The target is a bacterial DUF1801 domain-containing protein.

Target sequence: MAAAGIVTADAGVFTEMVAASAPTVRDLALAARALIFDVEPRTVEVVWPRQRTAGYGTGAKKLTEQFCWLAPYKQHVTFGFFYGSELPDPSGILAPAQHVPGARHPMRHVKITRPEQLDSEALRAMVKVATTHRVPPLPPRDN

Starting binder sequence: MTAEELMDLFYTLFGIDLYLYVKLEKSSSEKERARLKRAIRRVDEAVNKTWEAMMKILYEADQ

Predicted starting complex, target first:
Amino acid sequence: MAAAGIVTADAGVFTEMVAASAPTVRDLALAARALIFDVEPRTVEVVWPRQRTAGYGTGAKKLTEQFCWLAPYKQHVTFGFFYGSELPDPSGILAPAQHVPGARHPMRHVKITRPEQLDSEALRAMVKVATTHRVPPLPPRDN
Amino acid sequence: MTAEELMDLFYTLFGIDLYLYVKLEKSSSEKERARLKRAIRRVDEAVNKTWEAMMKILYEADQ
Repeated sequence: MAAAGIVTADAGVFTEMVAASAPTVRDLALAARALIFDVEPRTVEVVWPRQRTAGYGTGAKKLTEQFCWLAPYKQHVTFGFFYGSELPDPSGILAPAQHVPGARHPMRHVKITRPEQLDSEALRAMVKVATTHRVPPLPPRDN
Repeated sequence: MTAEELMDLFYTLFGIDLYLYVKLEKSSSEKERARLKRAIRRVDEAVNKTWEAMMKILYEADQ
């Protein structure tokens, strides 16, 4: 059974999800989350606490509206891109999933182990491109 | 189900979802739109289940 994701209004649910992680991993996860929202403040976050993943997209209605995801692990944070093989990657920061190697599947990720990776212009630019890749466009602001 | 099969299924379902969404966007028939919305909901449920299984097998091993 797919547990319903929690559409969040602030960092509370995500922070709770990573509270039991090692302090280094927790700090990396929060910083990775902050990078996503810094690139696109209108990002919609959905958290699956039991699965320990968070998805980021242009809407909250379905998973296919998401452009990237975060998951904390024992010693790193995985920063995933659903269509990473289609994103510009001139710095070569993306890798395919370990158990499904090769170009057949577009899933790619960055393994975040150090805080300077989150200061990377390459990663920031990739997130920026991802916010409009294969996802519905964000509506114009109405305020 | 193998990791590869789950990945195949996940992205196949993504493609079906996109196809149905595009058809919904172009449809003006209220009857057709209702059928498409129901189909999309069922595909989305499958996407979510496949995502959960995929994350468990493909990425949980990297504890």

All structures and binding outcomes described here are computed predictions, not measurements.

## Step 1: W51V and M55I

W51V and M55I, made together in helix 2, score far below the starting design, our first reference. Binder W51 had hydrogen-bonded to target Q51 and lain against W69, F82 and M107, while binder M55 also met target W69. The variant cannot be placed reliably. Its smaller, branched side chains probably underfill this surface, though their effects cannot be separated.

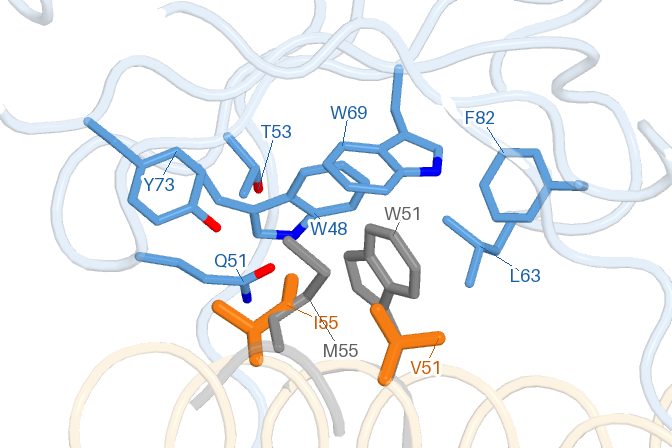
W51V and M55I laid onto the earlier pose, with old side chains gray, new ones orange, and target residues, including Q51, W69 and F82, blue. Throughout, dashed lines are the polar contacts of just the one model drawn; the text follows the consensus of the predictions, so the two can differ.

## Step 2: M7W and Y21T

The calculation favors M7W with Y21T, and this helix 1 variant becomes the reference. Binder W7 keeps methionine's contacts with target H105 and M107 but drops V100, while position 21 gives up a marginal contact with target K62. The binder shifts, bringing its Y11 against target L63 and H105. Neither substitution can be credited alone.

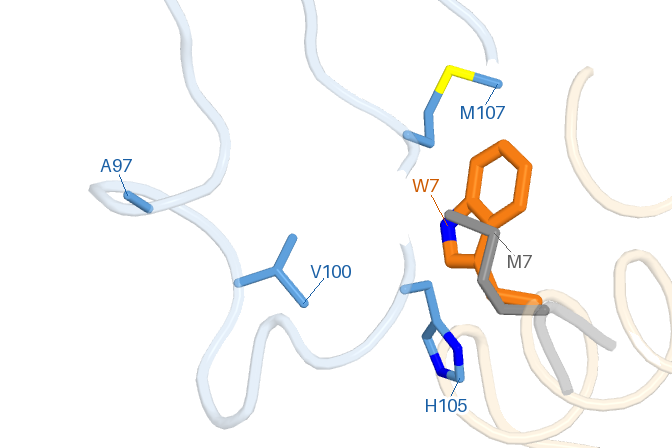
M7W beside target A97, V100, H105 and M107.

## Step 3: Y11L

Y11L is predicted to diminish binding and is set aside. From helix 1, the tyrosine reaches target L63, Y83, H105, P106 and M107 and hydrogen-bonds to the F82 backbone. Leucine, shorter and without a hydroxyl, only grazes target Y83. The pose moves, and binder F10 and F14 lose target F82 and Y83, respectively.

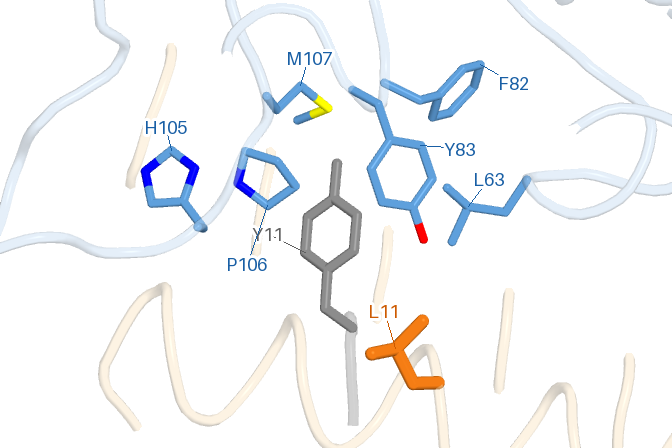
Y11L among target L63, F82, Y83 and H105 to M107.

## Step 4: Y11M

With Y11M the modelled interaction gets much weaker, so tyrosine stays. No dependable pose emerges. Methionine's flexible chain presumably replaces neither the ring's broad surface nor the bond to target F82, but the contacts do not explain why it fares worse than leucine.

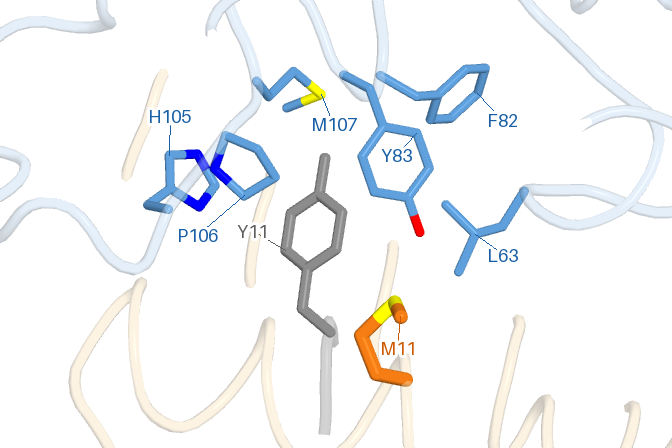
Y11M near target F82, Y83, P106 and M107.

## Step 5: Q63W

Q63W, at the binder's C-terminus, is predicted to boost binding and is carried forward. Glutamine had no lasting partner. Tryptophan settles against the target's strands at W69, T78 and H109, and against nearby M107, while its backbone hydrogen-bonds to H109. The backbone of binder D62 also gains a bond to target K111. The large ring appears to anchor a previously loose end.

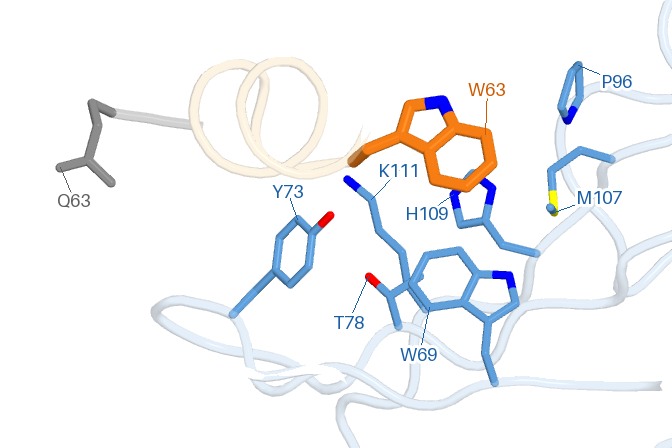
Q63W near target W69, T78, M107 and H109, with the old binder laid onto the new pose.

## Step 6: E52H

E52H in helix 2 is strongly disfavored and is dropped. Glutamate only brushed target Q51, whereas histidine presses against both W48 and Q51. Meanwhile binder W51 loses its hydrogen bond to target Q51, binder M55 loses touch with that same residue, and the binder D62 backbone releases target K111. The added contact seems to displace more valuable ones.

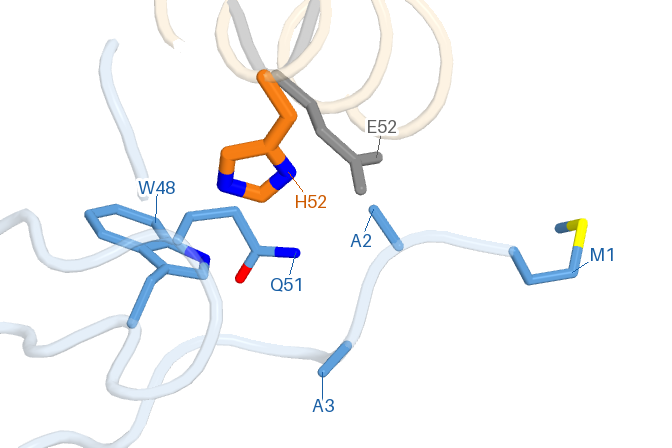
E52H beside target W48, Q51 and the target's N-terminal residues.

## Step 7: D8E

D8E scores about level with the reference, which keeps D8. This helix 1 aspartate forms a salt bridge with target R104; the longer glutamate simply rests against the arginine. The exact geometry of this charge pair seems to matter little.

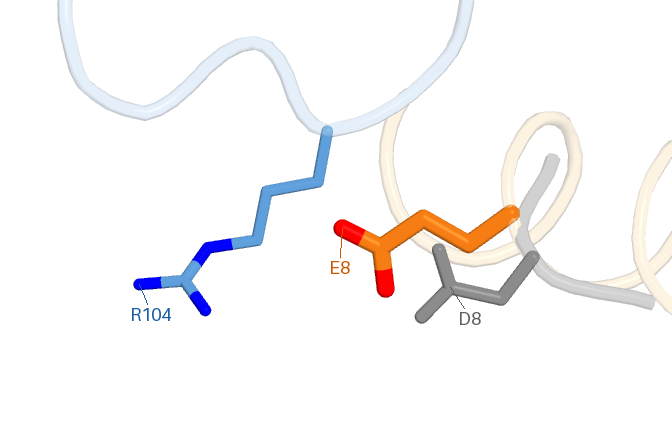
D8E next to target R104.

## Step 8: W7Q

Predicted binding hardly changes with W7Q, and W7 is retained. Glutamine loses target M107 but stays against H105 and adds a hydrogen bond to it, while binder F10 picks up target M107. A polar contact can apparently stand in for the ring, which cautions against attributing the gain in step 2 to tryptophan's bulk.

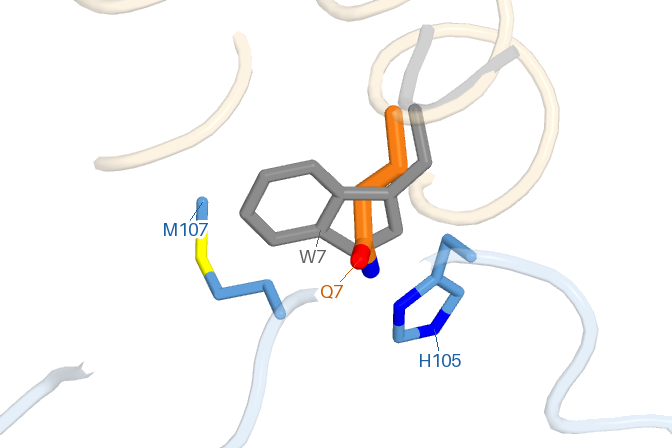
W7Q with target H105 and M107.

## Step 9: Y11L and M55A

Combining Y11L with M55A leaves the modelled interaction about as strong, and the pair is not adopted. Leucine again forfeits the bond to target F82, and alanine trades methionine's contacts with target Q51, T53 and W69 for faint ones with T53 and Y73. However, binder W7 now meets target F82, Y83 and P106, perhaps covering for the missing tyrosine. Both A55 and W63 are new since step 3, so we cannot say why leucine is tolerated here.

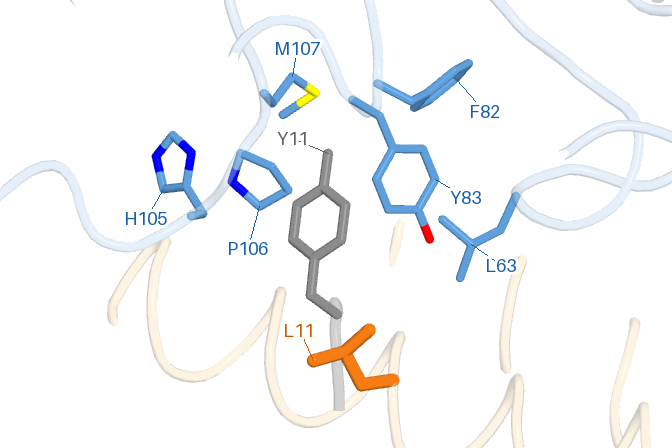
Y11L facing target F82, Y83, H105 and P106.

## Step 10: W63S

W63S makes the design less likely to bind, by the model, so tryptophan remains. Serine leaves the target patch of W69, T78, M107 and H109 and merely skims K74 and Q75. The backbone bonds to target H109 and K111 go too. As in step 5, they seem to depend on a large side chain holding the tail in place.

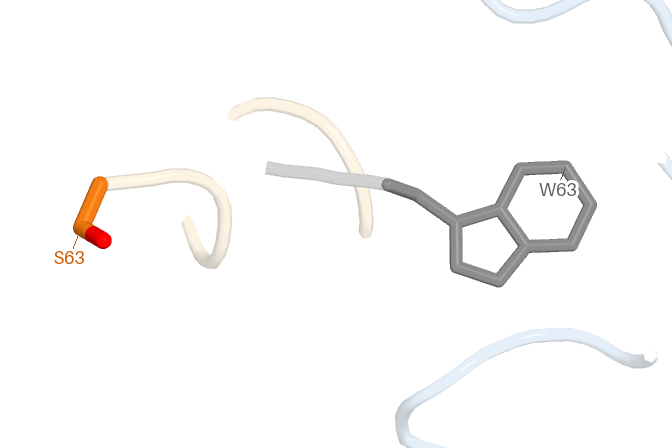
W63S with the old binder laid onto the new pose and no target residue near enough to draw.

## Step 11: W51D

The calculation heavily disfavors W51D, and the reference stands. Tryptophan had spanned target K62, W69, F82 and M107 while bonding to Q51; with aspartate, the model finds no convincing placement. A short, charged group is probably costly to bury against this largely nonpolar surface and covers little of it.

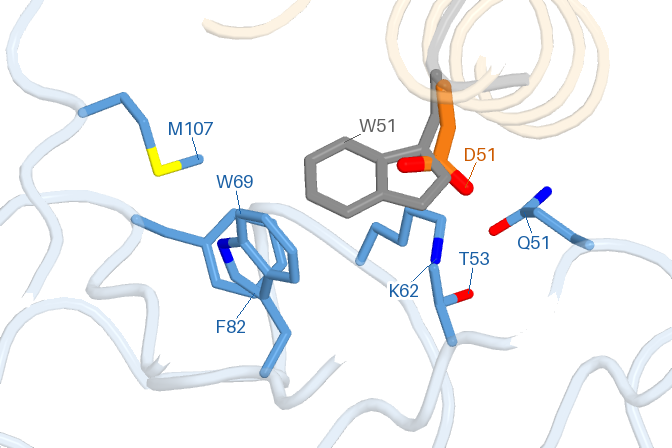
W51D laid onto the earlier pose, among target Q51, K62, W69, F82 and M107.

## Step 12: M55W

M55W comes out roughly even with the reference and is not kept. Tryptophan preserves the contacts with target Q51, T53 and W69, extends to A71 and Y73, and hydrogen-bonds to the Q51 backbone. Elsewhere, binder Y11 loses target H105 and M107, which may offset those gains. There is room for a ring here, but no predicted reward.

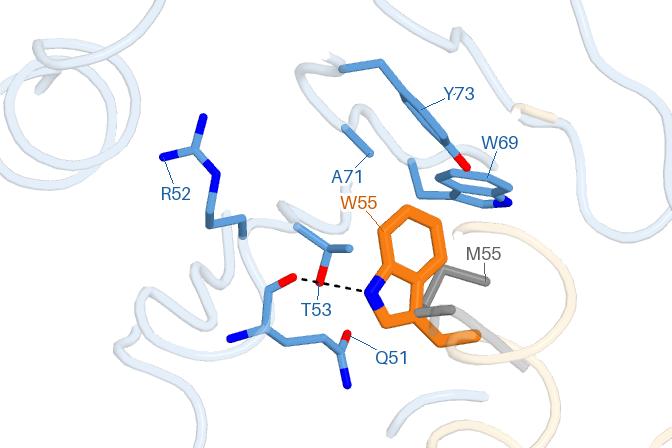
M55W beside target Q51, T53, W69, A71 and Y73.

## Step 13: D17E

The model is indifferent to D17E in helix 1, so aspartate stays. Either acid forms a salt bridge with target K61, and glutamate adds a contact with T64. The flexible lysine can probably accommodate both lengths.

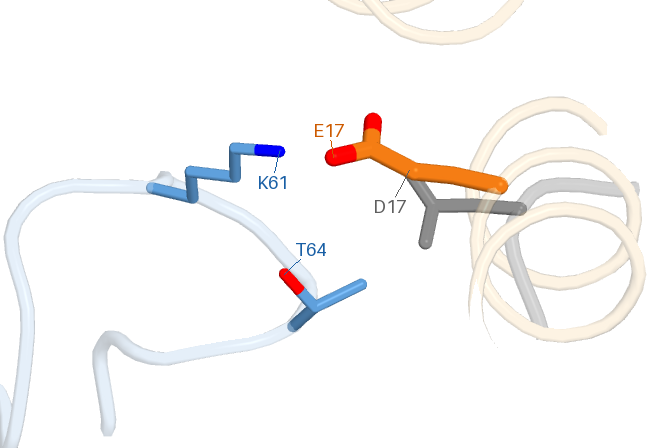
D17E with target K61 and T64.

## Step 14: W51M

W51M scores below the reference and is discarded. Of tryptophan's target partners, methionine retains only F82, and the hydrogen bond to Q51 disappears. The disturbance reaches helix 1, where binder Y11 loses its bond to the target F82 backbone. Methionine costs less than aspartate, as its nonpolar character would suggest, but hydrophobicity alone seems insufficient.

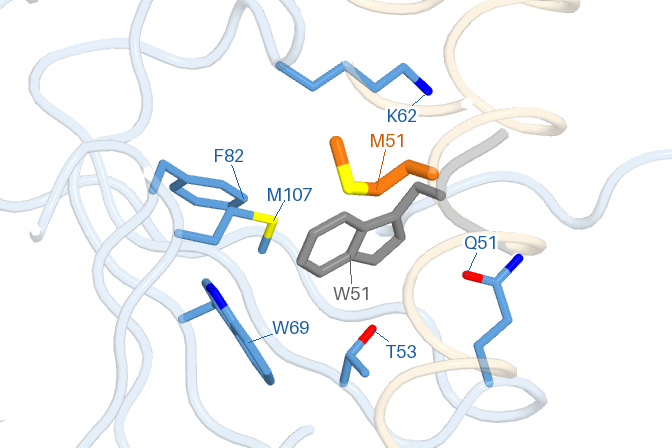
W51M surrounded by target Q51, K62, W69, F82 and M107.

## Step 15: F14G

With F14G the modelled interaction gets much stronger, and this variant becomes the reference. The helix 1 phenylalanine had leaned on target loop residues L63, T64 and Y83; glycine scarcely reaches L63 and T64. Binder Y11 also loses target M107, and binder V47 loses target L63.

These losses do not explain the gain, and glycine usually destabilizes a helix. One possibility is that the ring crowded the target loop and its removal lets the binder sit more comfortably.

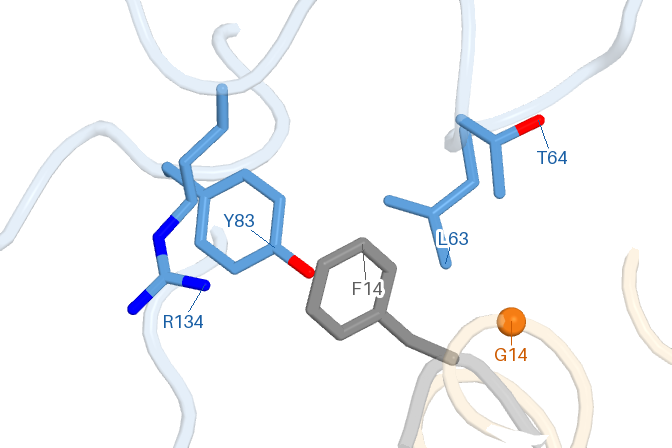
F14G near target L63, T64, Y83 and R134.

## Step 16: D17L

D17L has no appreciable effect on predicted binding and is not taken up. Leucine keeps the contact with target T64 but cannot form the salt bridge with K61. Binder D44 also loses its bridge to that lysine, while binder Y11 regains target M107. Charge pairing here appears dispensable, or is offset by the recovered packing.

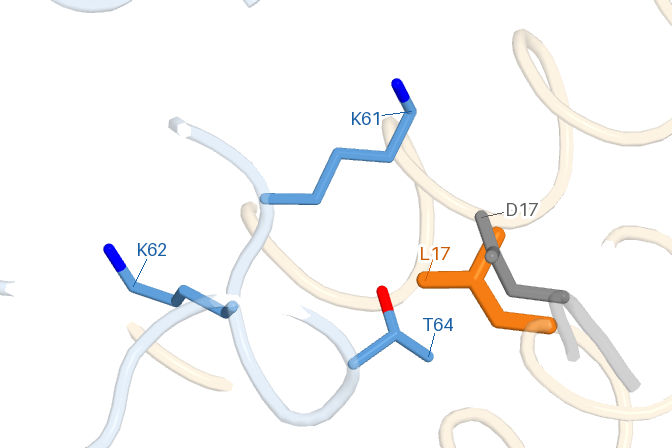
D17L alongside target K61, K62 and T64.

## What the target wants

The best design in the series carries M7W, F14G, Y21T and Q63W. It scores far above the start, and its interface is predicted with confidence.

Final binder sequence: MTAEELWDLFYTLGGIDLYLTVKLEKSSSEKERARLKRAIRRVDEAVNKTWEAMMKILYEADW

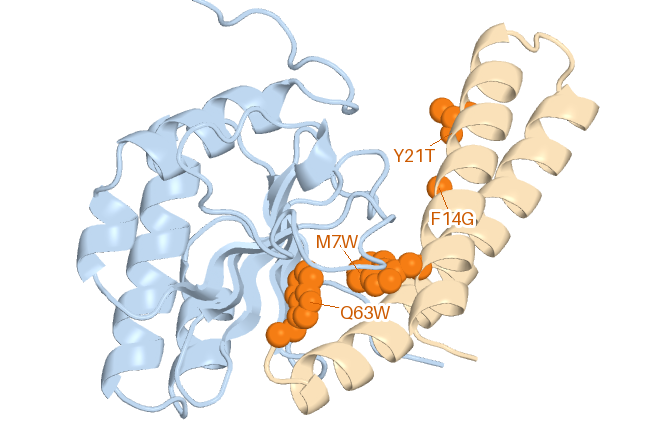
The final complex, with the target pale blue, the binder pale orange and side chains that differ from the start as orange spheres.

The predictions favor three aromatic anchors on the binder. W51 covers target W69, F82 and M107 and hydrogen-bonds to target Q51. Y11 lies among target L63, Y83 and P106 and bonds to the F82 backbone. W63 holds the tail against target W69, T78 and H109. Binder F10, M55 and Y59 add surrounding contacts.

At binder position 14, glycine is strongly preferred to phenylalanine, although other small residues are untested. Several other binder positions are permissive: 7 accepts tryptophan or glutamine, 8 either acid, 17 an acid or leucine, and 55 methionine or tryptophan.

The calculations argue against smaller or charged replacements for binder W51, histidine at 52, and serine or glutamine at 63. Replacing binder Y11 is risky, since both single substitutions are disfavored and leucine is tolerated only in a design that also has A55 and W63. Extra contact is no guarantee of better predicted binding, particularly when it disturbs an existing anchor.